The binder covered a mostly helical surface of its target, a DUF2249 domain-containing protein from Mesorhizobium, where positively charged side chains lie beside a patch of methionine and phenylalanine. The structures and binding effects described here all come from computer models, and none has been tested by experiment.

Target sequence: MEDSMGGKARTNLQGRMAEPYDVRRLHPAKKQSAVMSMFDSLEPGHAISVVLDFDPARLKRRFEAFFADDFTWICLELGPREWLVEIGRRKPAR

Starting antibody Fv: VH: EVQLVESGGGLVQPGGSLRLSCAASGFSISNQTFHWVRQAPGKGLEWVAATDTSTGDTTYADSVKGRFTISADTSKNTAYLQMNSLRAEDTAVYYCARDILAGTGILYYWGQGTLVTVSS VL: DIQMTQSPSSLSASVGDRVTITCRASQSILKFLAWYQQKPGKAPKLLIYSASKLRSGVPSRFSGSRSGTDFTLTISSLQPEDFATYYCQQVFEISTFGQGTKVEIK

Structure prediction before any mutation:
């Protein structure tokens, strides 16, 4: 795999990631941008799961501000030490 | 209405310290993100620091890290920038700005600025 | 840090002209870009966020667009109050501004 910005989630035939994308060892300044870049690279209708070592509330608000109606968000594990979140890319309307 | 007013600027010698204040009115600074942005005379804008009043998280530009401390006091509805070990290149108008979209970095409201001059 | 390179650094234009200002990011920043207008002695004012969304109250003659890492601010018909310096800002990571573009009266 290439660097973290060039890394891509592998998805199965149902568009689900085989292994979660783990940002815990990335530089703190790169963690959120890496997640946002991975989301932006998703095909519509596909999703990624990410492992975070920080409360994702602020990251979710950035998704709301910049990706509004284009994403789905399911928190699968709720911390307090690590979170597992599934982030899906919605299909375009019409 | 919504207002941000900076104060505390002035003339200081290199190596000195100043504390800037950003008094907010028309809203509570609780659960907000505040930024300091500076502009050297005749130059462009440079982001300096940010704080999230709900989490206490702070972020700094490399040029000021270790010398400046951003903080907030919700009881006084005021954000602060403590500037230590000042250098000539810190001379600028310092703006306080509010990030209305909750940590996005988009600076919707700005104060009028306060001038800091670092000169021997 | 992500560098934002604005061009031109200055331009001269007449009222009614179409004005285009470009900002290029040193890496992908998706659409995480804002544009600001600043007049002498005043604080900057937000015009556009998310590359293309106008702040409420900003005249519709202002527009923003993105092509890859190139971002454009367009003023479709320059008005007297539009003579100012314009800055782009990336908010993808630790925030950085472009150097500014001064729009002057011809």
């Amino acid at each position: 795999m290439e660097d973290s910005m060039g890394g891509k989630a592998r998805t199965n035939l149902q568009g689900r990631m085989a292994e979660p994308y783990d940002v815990r060892r990335l530089h703190p300044a790169k963690k959120q941008s890496a997640v946002m870049s991975m989301f932006d690279s998703l095909e519509p209708g596909h999703a990624i799961s990410v492992v975070l070592d920080f409360d994702p509330a602020r990251l979710k608000r950035r998704f709301e501000a910049f990706f509004a109606d284009d994403f789905t968000w399911i928190c699968l594990e709720l911390g307090p030490r690590e979170w597992l979140v599934e982030i899906g890319r919605r299909k375009p309307a019409r | 209405e919504v207002q941000l007013v900076e104060s505390g600027g002035g003339l200081v010698q290199p190596g000195g310290s100043l504390r800037l204040s950003c008094a907010a009115s028309g809203f509570s600074i609780s659960n907000q993100t505040f930024h300091w942005v500076r502009q050297a005379p005749g130059k462009g804008l440079e982001w300096v620091a940010a704080t999230d009043t709900s989490t206490g998280d702070t972020t700094y530009a490399d040029s000021v890290k270790g010398r400046f401390t951003i903080s907030a006091d919700t009881s006084k509805n005021t954000a602060y920038l403590q500037m230590n070990s000042l250098r000539a290149e810190d001379t600028a108008v310092y703006y306080c700005a509010r990030d209305i979209l909750a940590g996005t970095g988009i600076l919707y409201y700005w104060g009028q600025g306060t001038l800091v001059t670092v000169s021997s | 840090d992500i560098q934002m390179t604005q061009s031109p650094s200055s331009l001269s234009a007449s009222v009614g002209d179409r004005v285009t200002i470009t900002c290029r990011a040193s890496q992908s920043i998706l659409k995480f870009l804002a544009w600001y207008q600043q007049k002498p002695g005043k604080a900057p004012k937000l015009l556009i966020y998310s590359a293309s969304k106008l702040r409420s109250g900003v005249p519709s003659r202002f527009s923003g667009s993105r092509s890859g890492t190139d971002f454009t601010l367009t003023i479709s018909s320059l008005q007297p109050e539009d003579f100012a310096t314009y800055y782009c800002q990336q908010v993808f990571e630790i925030s950085t501004f472009g150097q500014g573009t001064k729009v002057e009266i011809k």

Heavy and light chain residues carry the prefixes H: and L:, numbered sequentially along each chain, and target residues have no prefix. At the start, the light chain lay across K30, S33, M36, D40, F66 and F67. CDR-H2 formed salt bridges with R58, while CDR-H3 and CDR-L3 converged on R62 and F66. Each mutant was built on the best design so far, the incumbent, and its edits were kept only if it came out ahead.

## Mutant 1: L:F92N

In CDR-L3, L:F92 rested against S33 and M36, and its backbone hydrogen-bonded to R62. For L:F92N, predicted binding to the target was much lower. The complex could not be modelled reliably, so the new contacts are unknown. A small polar amide was probably a poor substitute for the ring's broad packing surface.

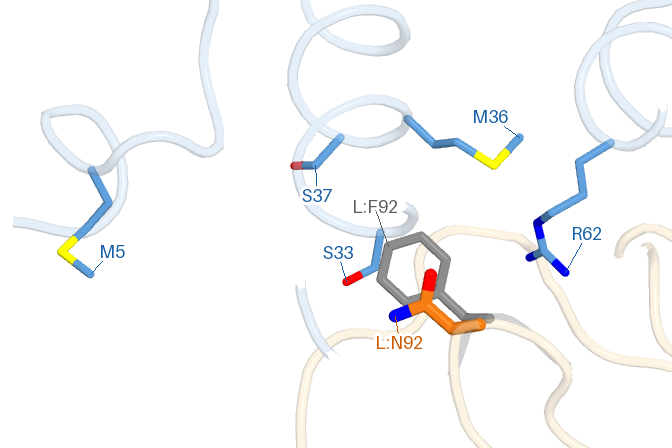
L:F92N near S33, M36, S37 and R62, with the old side chain in gray, the new one in orange and target residues in blue. These views use one predicted model apiece and draw its polar contacts as dashes; the discussion ignores those that don't recur across predictions.

## Mutant 2: H:I106L

H:I106, in CDR-H3, packed against F66. With H:I106L in place, the binder was predicted to outbind the incumbent, and it took over that role. Leucine still met F66, while H:A102 shifted from R61 to R58 and H:T104 added packing against R62. Moving the side chain's branch away from the backbone may have let the loop settle more comfortably.

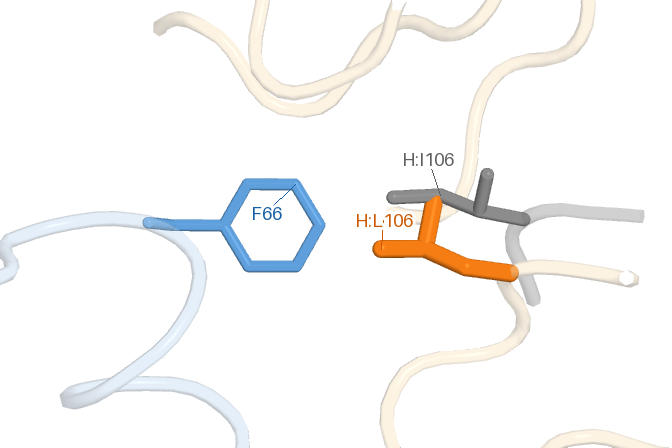
H:I106L beside F66.

## Mutant 3: L:E93D

L:E93 lay against K30 and S33, forming a salt bridge with the first and a hydrogen bond with the second. Against the target, L:E93D made for a far worse binder in the models, and no trustworthy pose emerged. Aspartate keeps the charge but is one carbon shorter, which suggests that reach mattered here.

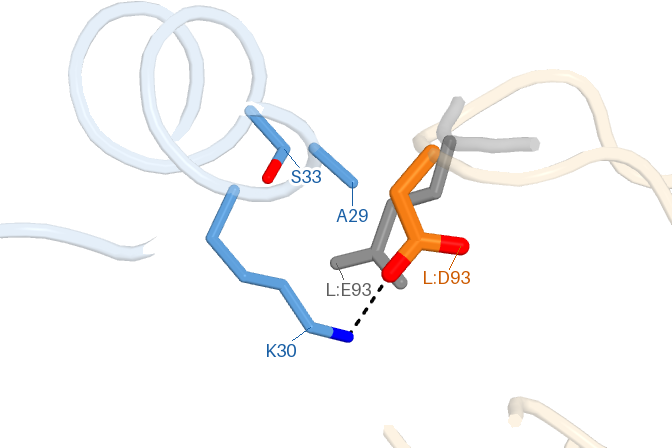
L:E93D near A29, K30 and S33.

## Mutant 4: L:V91L

L:V91 touched F66 and hydrogen-bonded to R62 through its backbone. For L:V91L, computed binding was lower. Leucine kept both interactions, but H:G103 and L:F92 lost their backbone hydrogen bonds to R62, and L:I94 left A29. The extra bulk probably nudged apart the loops that held the arginine.

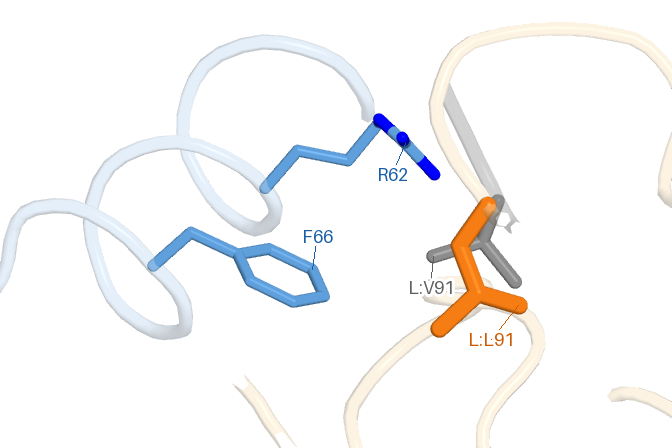
L:V91L with R62 and F66.

## Mutant 5: H:L101I + L:F32Y + L:S50N

H:L101 only grazed R61 and A65, L:F32 pressed against M36, R62, F66 and F67, and L:S50 touched F66. With these edits in place, the binder was predicted to fall far short of the incumbent. Its pose was too uncertain to interpret. Both light chain edits added polar bulk near F66, where crowding is plausible, but no single edit could be blamed.

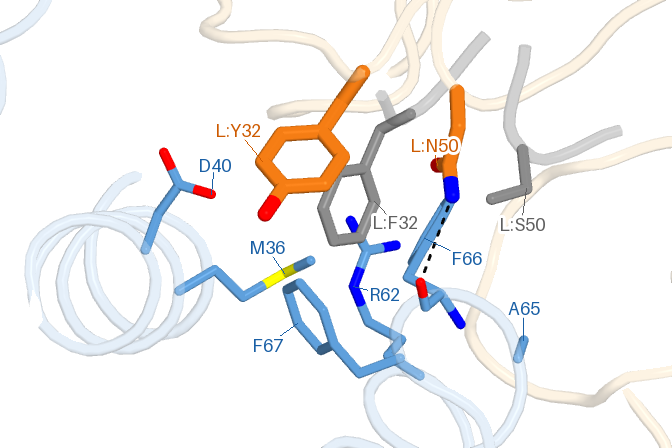
L:F32Y + L:S50N near M36, R62, F66 and F67.

## Mutant 6: H:G103L

H:G103 hydrogen-bonded to R62 through its backbone. H:G103L made for a worse binder in the calculations. Leucine kept that bond and reached R58, but H:A102 lost its own contact with R58, and L:F92 lost its bond to R62. Glycine's small size and flexibility probably helped the neighboring residues fit.

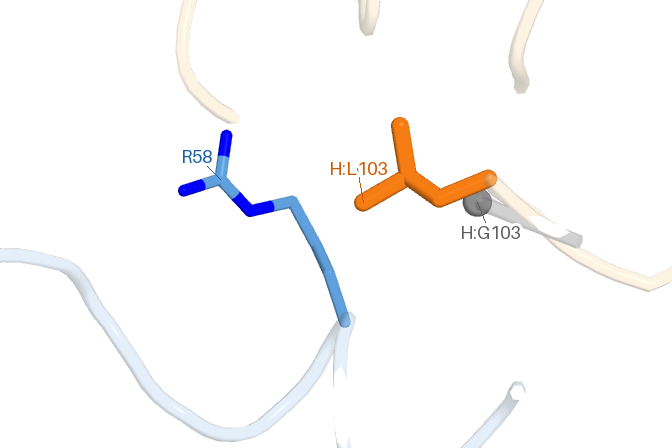
H:G103L beside R58.

## Mutant 7: L:F32V

The ring of L:F32, in CDR-L1, contacted M36, R62, F66 and F67. For L:F32V, predicted binding was higher, and this mutant became the incumbent. Valine packed only against F66. H:T104 traded F66 for R61, and L:F92 lost contact with M36. The shorter reach does not itself explain the gain, though a compact side chain may have relieved crowding.

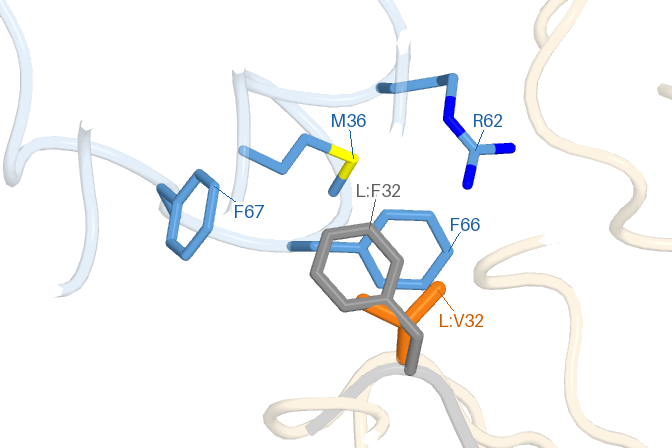
L:F32V among M36, R62, F66 and F67.

## Mutant 8: H:T33D + H:S54G + H:L101F

H:T33 and H:S54 brushed R58, while H:L101 now packed against R61. With this trio in place, the binder appeared in the models to roughly match the incumbent. H:D33 formed a salt bridge with R58, H:G54 made no lasting contact, and H:F101 only skimmed R61. H:D52 gained packing against R58, but H:N31 and H:A102 lost their hold on it, and H:T104 left R61. Gains and losses may have cancelled.

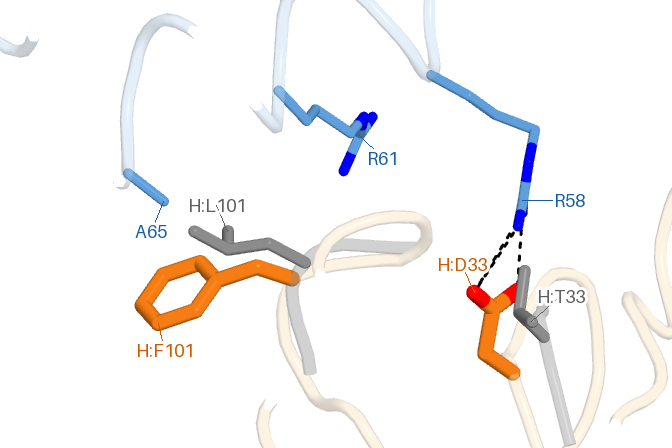
H:T33D + H:L101F near R58, R61 and A65.

## Mutant 9: H:A102D + L:K31Y + L:V32L

H:A102 sat against R58, L:K31 lightly touched F66 and F67, and L:V32 packed against F66. Together, the edits made for a worse predicted binder. H:D102 formed a salt bridge with R61, L:Y31 packed against both phenylalanines and hydrogen-bonded to the F66 backbone, and L:L32 added M36. Losses included the H:N31 bond to R58 and the L:S50 contact with F66. Renewed crowding at light chain position 32 is one possible cause, but the edits were not separated.

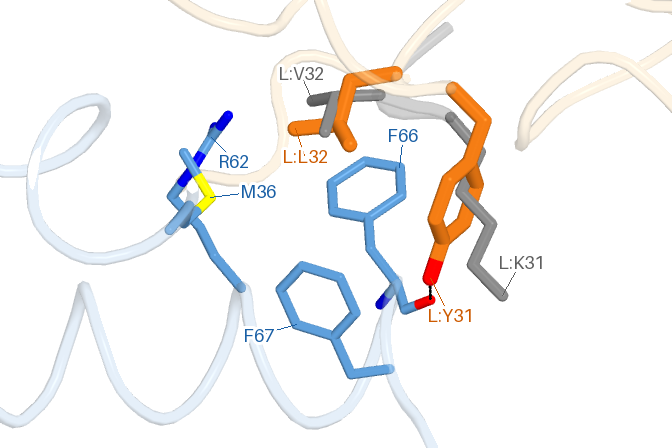
L:K31Y + L:V32L near M36, R62, F66 and F67.

## Mutant 10: H:T33D

H:T33, in CDR-H1, sat at the fringe of R58. For H:T33D alone, computed binding held about steady. The salt bridge with R58 formed again, and H:A102 gained a backbone hydrogen bond to R61, but H:N31 and H:A102 both let go of R58. The new charge pair seems to have replaced existing interactions with little net benefit.

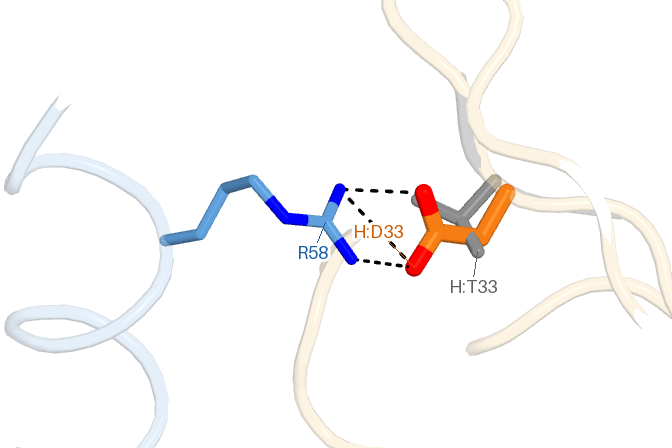
H:T33D beside R58.

## Mutant 11: H:S54T

H:S54, in CDR-H2, made only glancing contact with R58. With H:S54T in place, the binder was expected to perform about as well as the incumbent. Threonine hydrogen-bonded to R58, but such a bond may be worth little when water can supply the same thing.

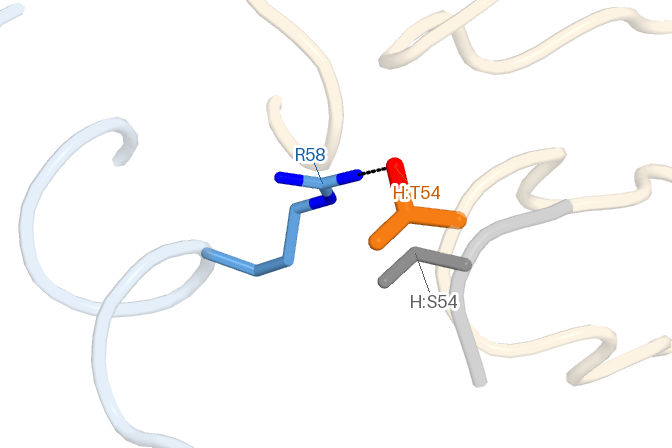
H:S54T next to R58.

## Mutant 12: L:F92N

In this incumbent, L:F92 no longer reached M36, but still packed against S33 and bonded to R62 through its backbone. L:F92N again made for a far worse predicted binder. Asparagine scarcely met S33 or R62, and L:E93 lost its packing against S33. The ring probably helped seat this whole stretch of CDR-L3.

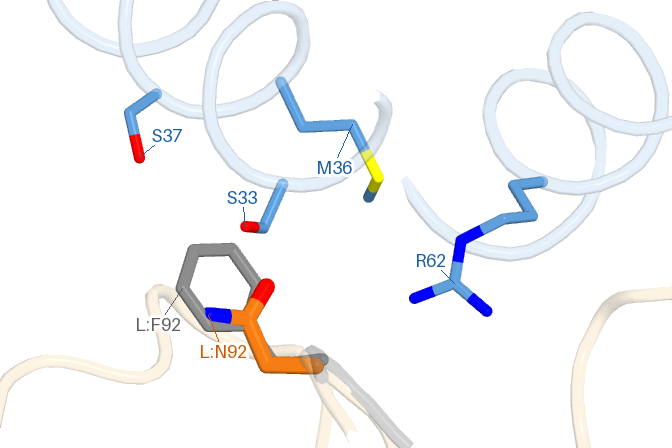
L:F92N near S33, M36, S37 and R62.

## Mutant 13: H:S30R + H:L101F + H:Y108E

H:L101 packed against R61, whereas H:S30 and H:Y108 had no persistent contact with the target. For this combination, predicted binding was higher, and it became the incumbent. H:R30 and H:E108 also stayed clear of the target, and H:F101 only grazed R61, so the contacts do not explain the gain. Loop shape or longer-range electrostatics could be involved, but no one edit can take the credit.

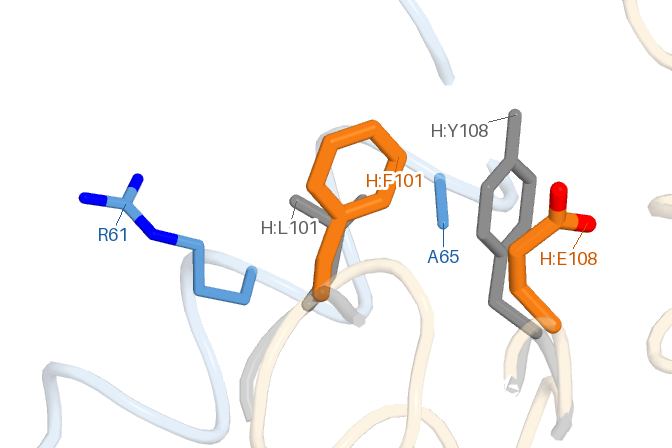
H:L101F + H:Y108E, shown with R61 and A65.

## Mutant 14: H:N31E + L:S50A + L:E93R

H:N31 hydrogen-bonded to R58, and L:S50 packed against F66 and bonded to its backbone. L:E93 held K30 by a salt bridge and S33 by a hydrogen bond. With these edits in place, the modelled binder roughly matched the incumbent. H:E31 bonded to R58 through its backbone, and L:A50 kept only the packing. L:R93 brought a like charge close to K30, yet packed against it and still bonded to S33. Given the aspartate result, length may matter more here than charge, although the other edits could have masked a cost.

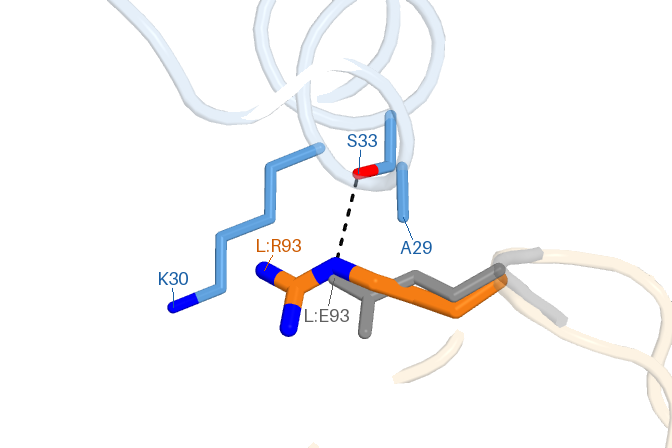
L:E93R near A29, K30 and S33.

## Mutant 15: L:V32W

L:V32 packed against F66 alone. L:V32W made for a far worse binder in the models. Tryptophan reached M36, R62, F66 and F67, much as the original phenylalanine had, while H:N31 lost its bond to R58 and H:T104 left R61. The large ring probably wedged the partners out of their preferred fit.

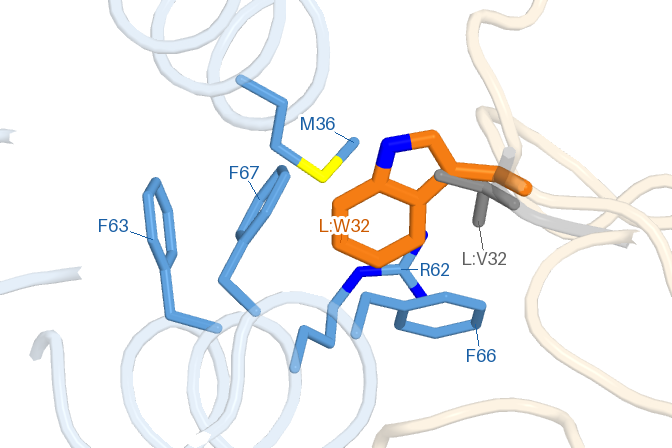
L:V32W among M36, R62, F63, F66 and F67.

## What the target wants

The best design overall was mutant 13, carrying H:S30R + H:L101F + H:I106L + H:Y108E + L:F32V. It was predicted to bind far better than the starting antibody, with a confidently modelled interface.

Final sequence: VH: EVQLVESGGGLVQPGGSLRLSCAASGFSIRNQTFHWVRQAPGKGLEWVAATDTSTGDTTYADSVKGRFTISADTSKNTAYLQMNSLRAEDTAVYYCARDIFAGTGLLEYWGQGTLVTVSS VL: DIQMTQSPSSLSASVGDRVTITCRASQSILKVLAWYQQKPGKAPKLLIYSASKLRSGVPSRFSGSRSGTDFTLTISSLQPEDFATYYCQQVFEISTFGQGTKVEIK

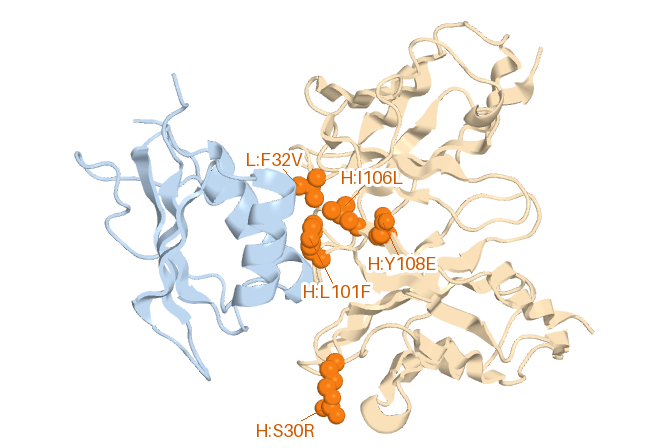
The final complex, with the target in pale blue, the binder in pale orange and side chains that differ from the start as orange spheres.

The predictions favored a snug hydrophobic fit around F66: leucine at H:106 and valine at L:91 and L:32. Every mutant with something larger than valine at L:32 in place of that residue fared worse, even with more contacts. They also favored preserving the backbone hydrogen bonds to R62 from H:G103, H:T104 and L:V91, with glycine at H:103.

On the K30 and S33 side, the models preferred phenylalanine at L:92 and a long polar side chain at L:93. R58 was served by the H:D52 salt bridge and nearby hydrogen bonds, and another acid brought no clear gain. The changes to avoid, by these predictions, were small polar replacements at L:92 and L:93 and added bulk around R62 and F66.